The binder studied here covers a stretch of the target made mostly of helices, with two short loops. The surface is mixed: isoleucine, leucine and tyrosine offer nonpolar patches, while asparagines, a lysine and several acids lie among or beside them. The target is a HTH gntR-type domain-containing protein from Bacillota; GntR-family proteins are typically bacterial transcription regulators that bind DNA. The binder is a 92-residue helical miniprotein.

Target sequence: MEPIKQMPTSTRVASLLRKAILSGEYSGDEELSLTKVSNQLGVSRTPVREAFQQLSSEGLITLRMNKGAIVKSIDKKFIIDHFEVRILLECEAVRRAIKNNMDVSDLLKREQKLKNNPNESTIEDYVQVNQDIHRSIWKAADNQKLFQLCEELWNGSSTNNIYPAIEHHLKSLDEHIALLTAIQNKQADKANSIMEKHLTRSMNNLIANFDNK

Starting binder sequence: MSEKDREYVRQIREAFRSSRAGENVDEILELIREAERRGLSASQVFNLGPLAVYFKDGKISREEVIDLLRLMIDDPEAFKEAFGALARKLMR

Folding the sequences together gives this model.
Amino acid sequence: MEPIKQMPTSTRVASLLRKAILSGEYSGDEELSLTKVSNQLGVSRTPVREAFQQLSSEGLITLRMNKGAIVKSIDKKFIIDHFEVRILLECEAVRRAIKNNMDVSDLLKREQKLKNNPNESTIEDYVQVNQDIHRSIWKAADNQKLFQLCEELWNGSSTNNIYPAIEHHLKSLDEHIALLTAIQNKQADKANSIMEKHLTRSMNNLIANFDNK
Amino acid sequence: MSEKDREYVRQIREAFRSSRAGENVDEILELIREAERRGLSASQVFNLGPLAVYFKDGKISREEVIDLLRLMIDDPEAFKEAFGALARKLMR
Repeated sequence: MEPIKQMPTSTRVASLLRKAILSGEYSGDEELSLTKVSNQLGVSRTPVREAFQQLSSEGLITLRMNKGAIVKSIDKKFIIDHFEVRILLECEAVRRAIKNNMDVSDLLKREQKLKNNPNESTIEDYVQVNQDIHRSIWKAADNQKLFQLCEELWNGSSTNNIYPAIEHHLKSLDEHIALLTAIQNKQADKANSIMEKHLTRSMNNLIANFDNK
Repeated sequence: MSEKDREYVRQIREAFRSSRAGENVDEILELIREAERRGLSASQVFNLGPLAVYFKDGKISREEVIDLLRLMIDDPEAFKEAFGALARKLMR
């Protein structure tokens, strides 16, 4: 049995920056520097440049020729549109994962360990398991184009110790256990309902951050 | 303790204050301030979040939070064991 493979570095960088832009951590017209982002994330400039190119194709930033990027202003509609497509694709991935007899036992074990031992967990543990669950479902759907689209729309999770993020991660833990259990029991309608509610709650958390700015 | 950690702890105190209407949380808030004065480890700072969430959700009582915070201050290893045991009990 092989461990779940990590995303490529450029994909992880893009995912983190996408979340920061969608959450308002980076404001419209804010400048993103290749060097500053590279230093902040502890990676070379090459994956950061690749991430900027990806985010530009998504309409989240504007590339400055040879200099970095400017964050585009986004609104609630952009966030809603983003998550509507995520819900459509990820719910289809769940249906396919069930049809393909996805083995969820290792993921359930990891979630239960986090749930049972919060005193020995970090926020990074919650972030990693969240990513691994979604990515494993996309992989189990056995459709390369669907996987690629889900990966491109993935907005990472905050690794900052802030209370709304901790509350979100704890709720996601329960939702993930329910989701994986429904997948294990081949309850497609239940699993899709759980995934849709899970993503809708994530969307609403991002929208709420814009209202409080 | 970093500026981010101080902001997180401030948010935690507000979470306790607003969690359960009519509940007097002054002792919880004082214990958090005492733990902060003692210099919280990164693990201790993180663990304040789940305590506040469990309290907000009604899964643990005010007295259980107080007992756990006193352990965090007085005997951090006993805190880890007691908090882990509580979390496992809540998950059943």

On the target, the helical part of the site includes N116, I123, Y126, I162, Y163, I166, E167 and L170, and the loops contribute P118 to T122 and T159 to N161. Nothing here was tested at the bench: the structures, their contacts and every effect on binding come from computation. For the starting binder, the modelled placement was too uncertain to assign contacts. Each mutant below was compared with its parent, the best design reached by that point.

**Mutant R88Y**

Under R88Y, on helix 5 of the binder, binding to the target was predicted to be worse, and the parent was kept. The mutation exchanged a long, positively charged side chain for an aromatic ring. Neither version could be placed reliably on the target, so the contacts offer no explanation.

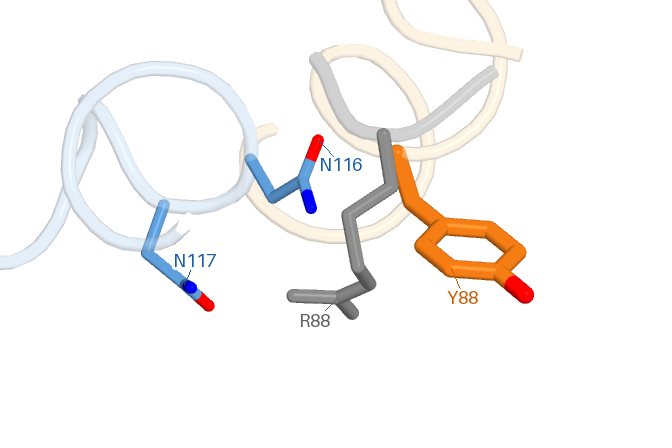
Close-up of R88Y near target residues N116 and N117, with the old side chain in gray, the new one in orange and the target's residues in blue. Each close-up shows one of several predicted models, with close polar atoms joined by dashes; the text counts only contacts that most of the models share.

**Mutant I12K**

The complex formed by the target and the binder bearing I12K, a helix 1 mutation, was predicted to be looser than with the parent, which stayed in place. A nonpolar side chain had become a charged one. Again neither pose was dependable, so it cannot be said whether the loss arose at the interface or within the binder itself.

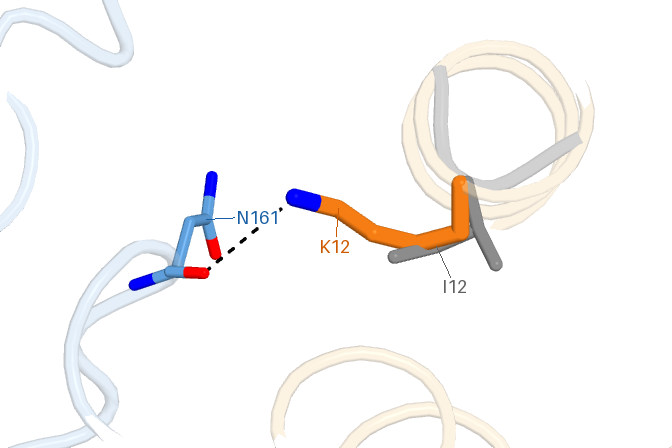
Close-up of I12K near target residue N161, with the old binder laid onto the new pose.

**Mutant Y8D + D57E**

Introducing Y8D on helix 1 together with D57E on helix 3 was predicted to raise binding to the target, and both mutations were carried forward. The binder's D8 now lay against the target's I162, whereas E57 made no lasting contact. The parent's Y8 and D57 had no reliable placement to compare with. Because the two mutations arrived together, the gain cannot be assigned to either.

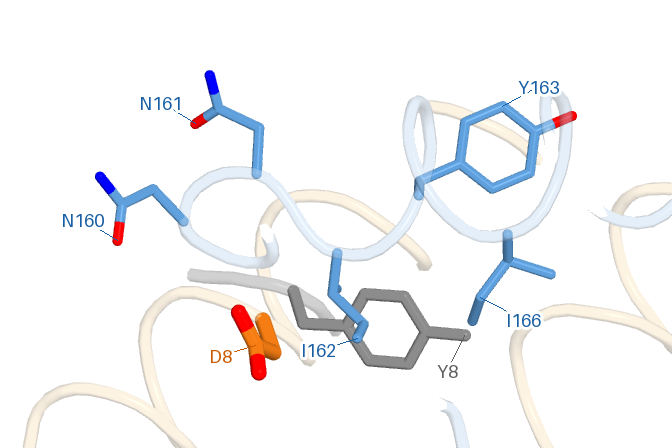
Close-up of Y8D near target residues N160, N161, I162, Y163 and I166.

**Mutant V53D**

The binder with V53D, on helix 3, was predicted to be a much weaker hit than the parent, so the mutation was dropped. In the parent, V53 nestled against the target's Y163, E167 and L170. No trustworthy pose remained for D53. A likely reason is charge: aspartate would bring a negative group to a partly nonpolar patch that already holds the acidic E167.

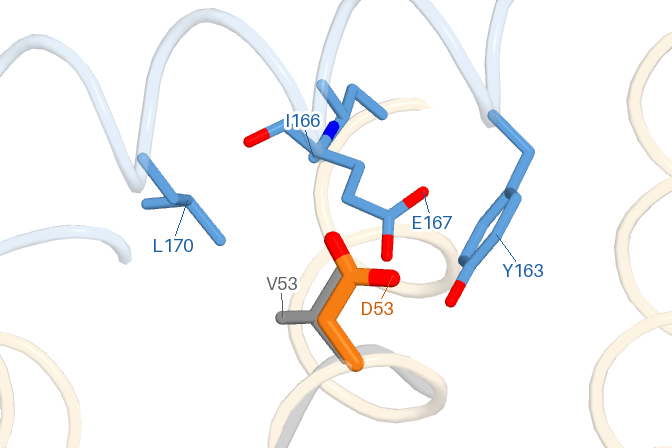
Close-up of V53D near target residues Y163, I166, E167 and L170, with the mutant laid onto the parent's pose.

**Mutant Q11H**

As for Q11H, on helix 1, the binder was predicted to end up binding worse, and Q11 was retained. The parent's Q11 side chain touched the target's N161, hydrogen-bonded to it, and formed another hydrogen bond to the backbone of I162. H11 kept both contacts with N161 but lost the bond to I162. That missing polar contact may account for the decline.

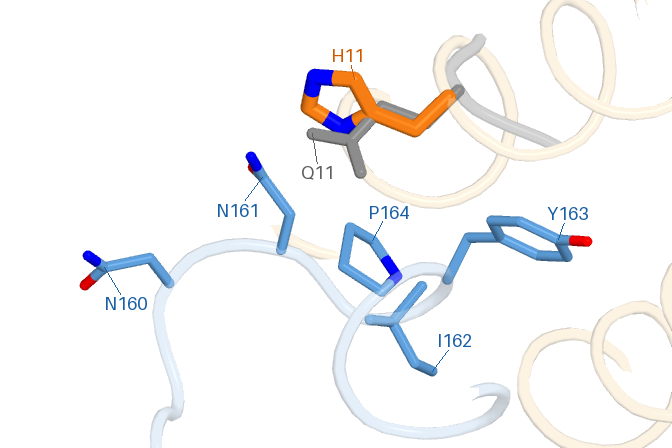
Close-up of Q11H near target residues N160, N161, I162, Y163 and P164.

**Mutant Y54W**

Under Y54W, on helix 3, binding to the target was predicted to be better, and W54 joined the parent. The contact at this position was marginal both times: Y54 grazed the target's P118, and W54 grazed L170. Elsewhere, the binder's Q11 gained a hydrogen bond to the backbone of N160, and R88 exchanged one with N117 for one to the backbone of N116. Against that, K56 lost its salt bridge with E167, and E57 now sat near that same acid. With gains and losses mixed, the contacts do not clearly explain the improvement.

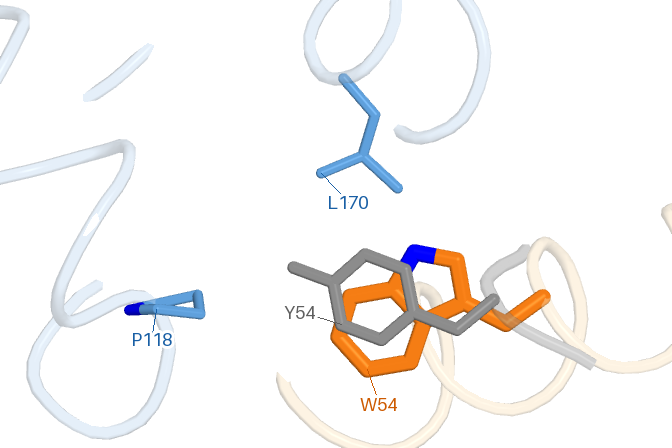
Close-up of Y54W near target residues P118 and L170.

**Mutant F46I**

The complex formed by the target and the binder bearing F46I, on helix 3, was predicted to be far looser than with the parent, so F46 stayed. Its ring had been packed among the target's S121, T122, I123, Y126 and I166. I46 had no dependable pose. Isoleucine is also nonpolar, but it is smaller and lacks the aromatic ring, so it probably filled this broad contact less well.

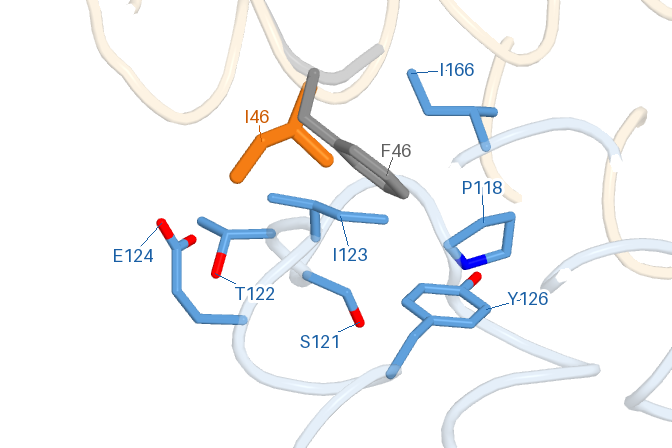
Close-up of F46I near target residues P118, S121, T122, I123, E124, Y126 and I166, with the mutant laid onto the parent's pose.

**Mutant D8Y**

Introducing D8Y, which restored the starting residue on helix 1 while leaving E57 in place, was predicted to lower binding to the target severely. D8 was kept. The parent's D8 rested against the target's I162; Y8 could not be placed with confidence. This mutant tests position 8 alone and indicates that aspartate was preferred there in this background. Tyrosine's greater bulk may be poorly accommodated.

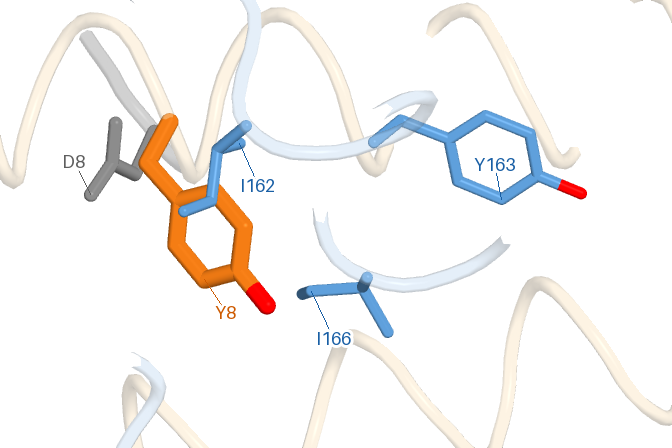
Close-up of D8Y near target residues I162, Y163 and I166, with the mutant laid onto the parent's pose.

**Mutant E57F**

The binder with E57F, on helix 3, was predicted to be a much weaker hit than the parent, and E57 was retained. In the parent, E57 lay close to the target's E167, an apparently unfavorable pairing of like charges. F57 removed that charge and packed against E167, while the binder's N47 gained a contact with N119. On paper these changes look helpful, so the contacts do not explain the large predicted loss.

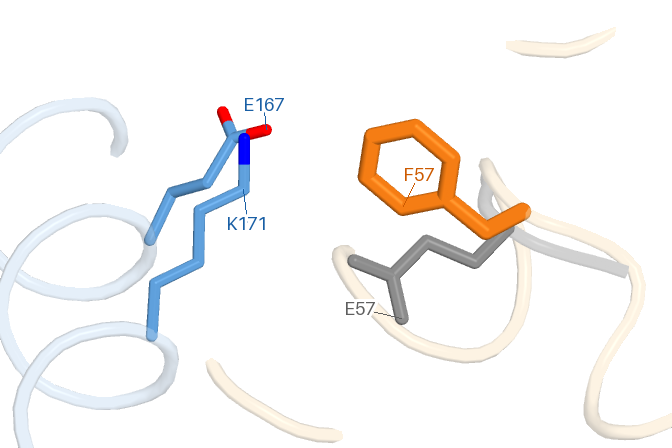
Close-up of E57F near target residues E167 and K171.

**Mutant P50M**

As for P50M, on helix 3, the binder was predicted to end up binding better, and M50 was carried forward. P50 had touched the target's I166 and L170; M50 kept only L170. Around it, the binder's K56 came to rest on Y163, and M91 moved from L173 to P118. Methionine's long, flexible, nonpolar side chain plausibly suits the leucine, though the neighboring shifts may also have contributed.

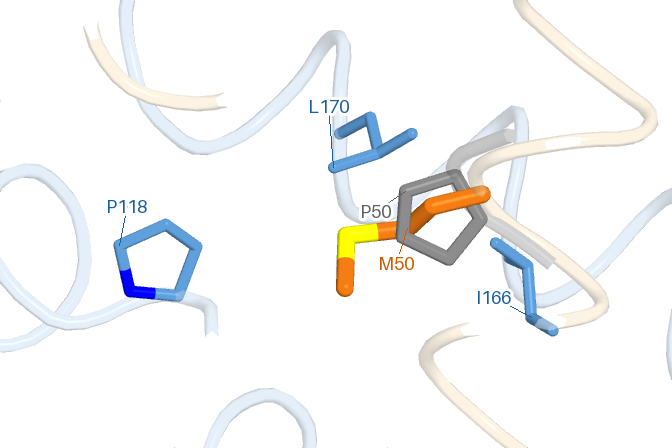
Close-up of P50M near target residues P118, I166 and L170.

**Mutant A87D**

Under A87D, on helix 5, binding to the target was predicted to be far worse, so A87 stayed. Both A87 and D87 touched the target's P118, but the binder shifted in its modelled pose. R88 lost its packing and its hydrogen bond to the backbone of N116, and M91 lost its contact with P118. A charged group beside nonpolar proline is a plausible cause.

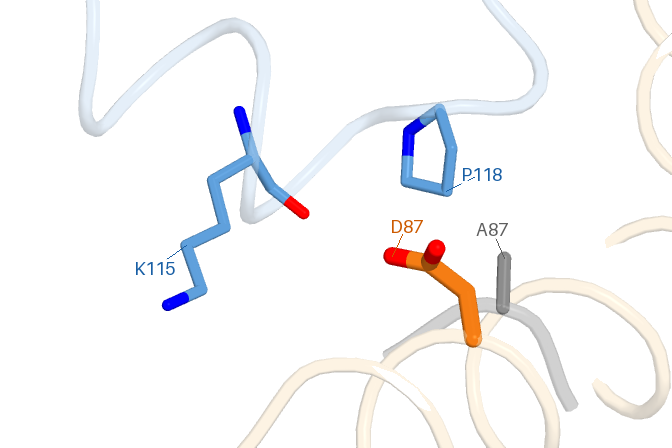
Close-up of A87D near target residues K115 and P118.

**Mutant E23V**

The complex formed by the target and the binder bearing E23V, a loop mutation, was predicted to be about as tight as with the parent, which was left unchanged. Neither E23 nor V23 held a lasting contact with the target. The backbone hydrogen bond from the binder's M91 to K115 disappeared, with little predicted consequence. Distance from the interface probably explains the tolerance.

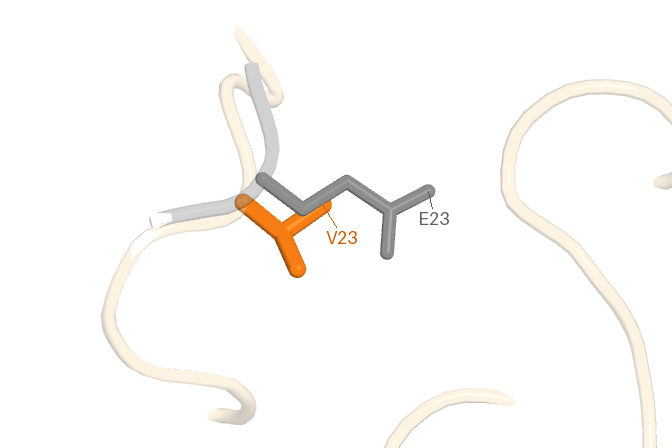
Close-up of E23V, where no target residue is close enough to be drawn.

**Mutant F46Y + F83Y**

Introducing F46Y on helix 3 together with F83Y on helix 5 was predicted to lower binding to the target by a wide margin, and both phenylalanines were kept. Y46 preserved every contact of F46 and added packing and a hydrogen bond with the target's H169. Y83 still touched P118 and N119, as F83 had. The binder's M50 and V53 even gained contact with I166. The contacts therefore do not explain the loss, and the pair does not show which hydroxyl mattered.

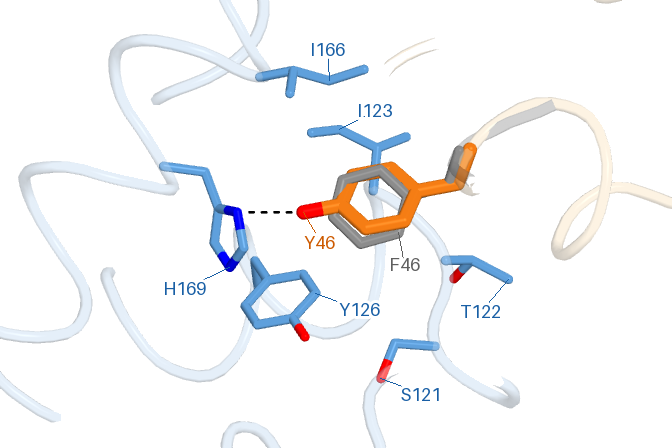
Close-up of F46Y, from the double mutant, near target residues S121, T122, I123, Y126, I166 and H169.

**Mutant S43K**

The binder with S43K, on helix 3, was predicted to be a hit comparable to the parent, and S43 remained. The serine had only brushed the target's N119, E120, S121 and T122. K43 packed against E120 and formed a salt bridge with it. Opposite charges made this a sensible pairing, yet the model predicted no clear benefit, perhaps because the contact lies at an exposed edge.

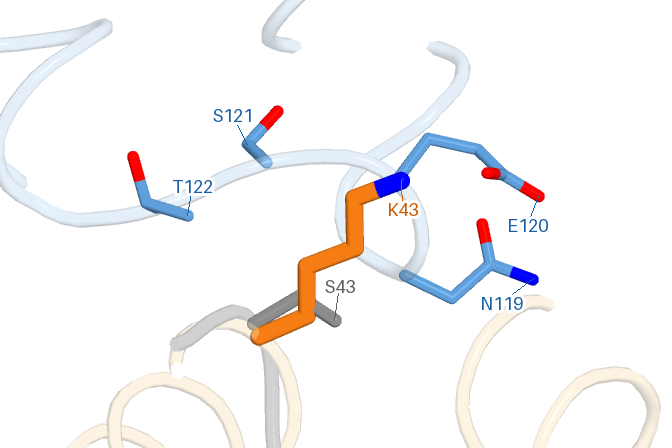
Close-up of S43K near target residues N119, E120, S121 and T122.

**Mutant G49K**

As for G49K, on helix 3, the binder was predicted to end up binding far worse, and G49 was retained. The glycine had just grazed the target's I166, while K49 packed on I162 and I166, and V53 gained contact with I166. On helix 1, however, K4 lost its hydrogen bond to the backbone of T159, Q11 lost its own to the backbone of I162, and D8 left I162. A long, charged side chain probably fitted poorly where glycine had left room.

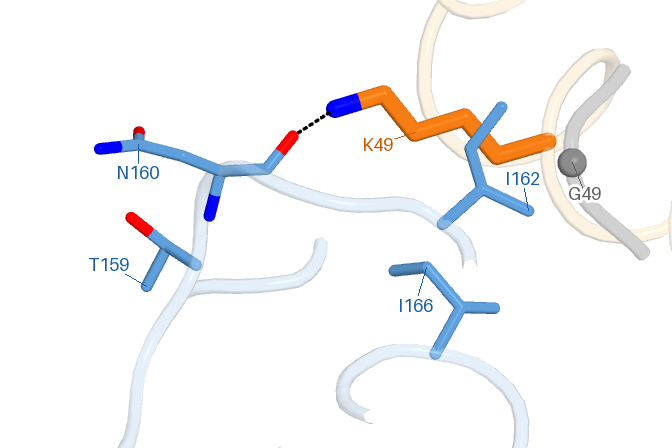
Close-up of G49K near target residues T159, N160, I162 and I166.

**Mutant V25T**

Under V25T, in a binder loop, binding to the target was predicted to be essentially unaffected, and V25 was kept. Neither side chain held a lasting contact with the target, which fits the neutral result.

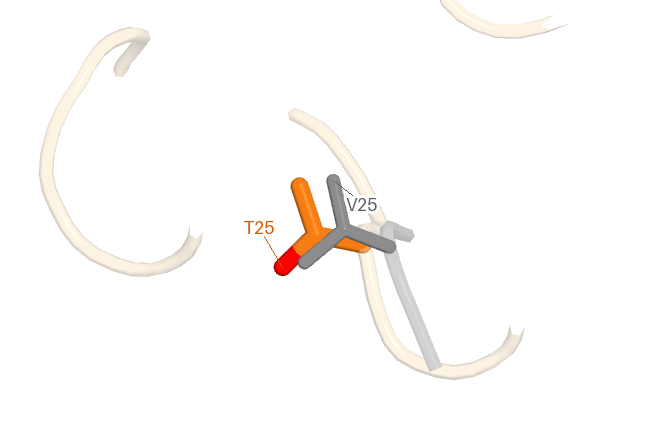
Close-up of V25T, where no target residue is close enough to be drawn.

**What this target wants from a binder**

The best design overall was the parent carrying Y8D, D57E, Y54W and P50M. It was predicted to bind far better than the starting binder, and its modelled interface was well defined.

Final binder sequence: MSEKDREDVRQIREAFRSSRAGENVDEILELIREAERRGLSASQVFNLGMLAVWFKEGKISREEVIDLLRLMIDDPEAFKEAFGALARKLMR

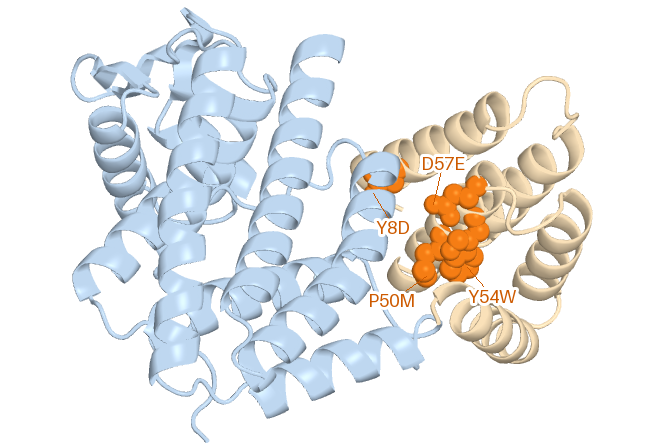
The whole final complex, with the target in pale blue, the binder in pale orange and the side chains that differ from the start shown as orange spheres.

The predictions favor a nonpolar core on the binder's helix 3. Position 46 wants phenylalanine against the target's I123, Y126 and I166: isoleucine fared far worse, as did tyrosine, though the latter was tested only alongside F83Y. Position 53 wants a nonpolar side chain such as valine beside Y163, E167 and L170, not an acid. Methionine at 50 suits L170, and glycine at 49 should stay small.

Helix 1 supplies a more polar edge. Glutamine at 11 is favored for its hydrogen bonds to the backbone of N160 and I162, and aspartate at 8 is favored over tyrosine beside I162. On helix 5, a small, uncharged alanine at 87 suits P118, while R88 reaches the backbone of N116; the loss with R88Y agrees with keeping arginine, though that test lacked a reliable pose.

Some preferences remain unexplained. Tryptophan at 54 and glutamate at 57 are favored over the tyrosine and phenylalanine tried there, but their contacts do not show why. Loop positions 23 and 25 appear tolerant, and a new salt bridge to E120 from position 43 promises little. Above all, the predictions advise against adding charge at 49, 53 or 87, and against judging a mutation by its number of contacts alone.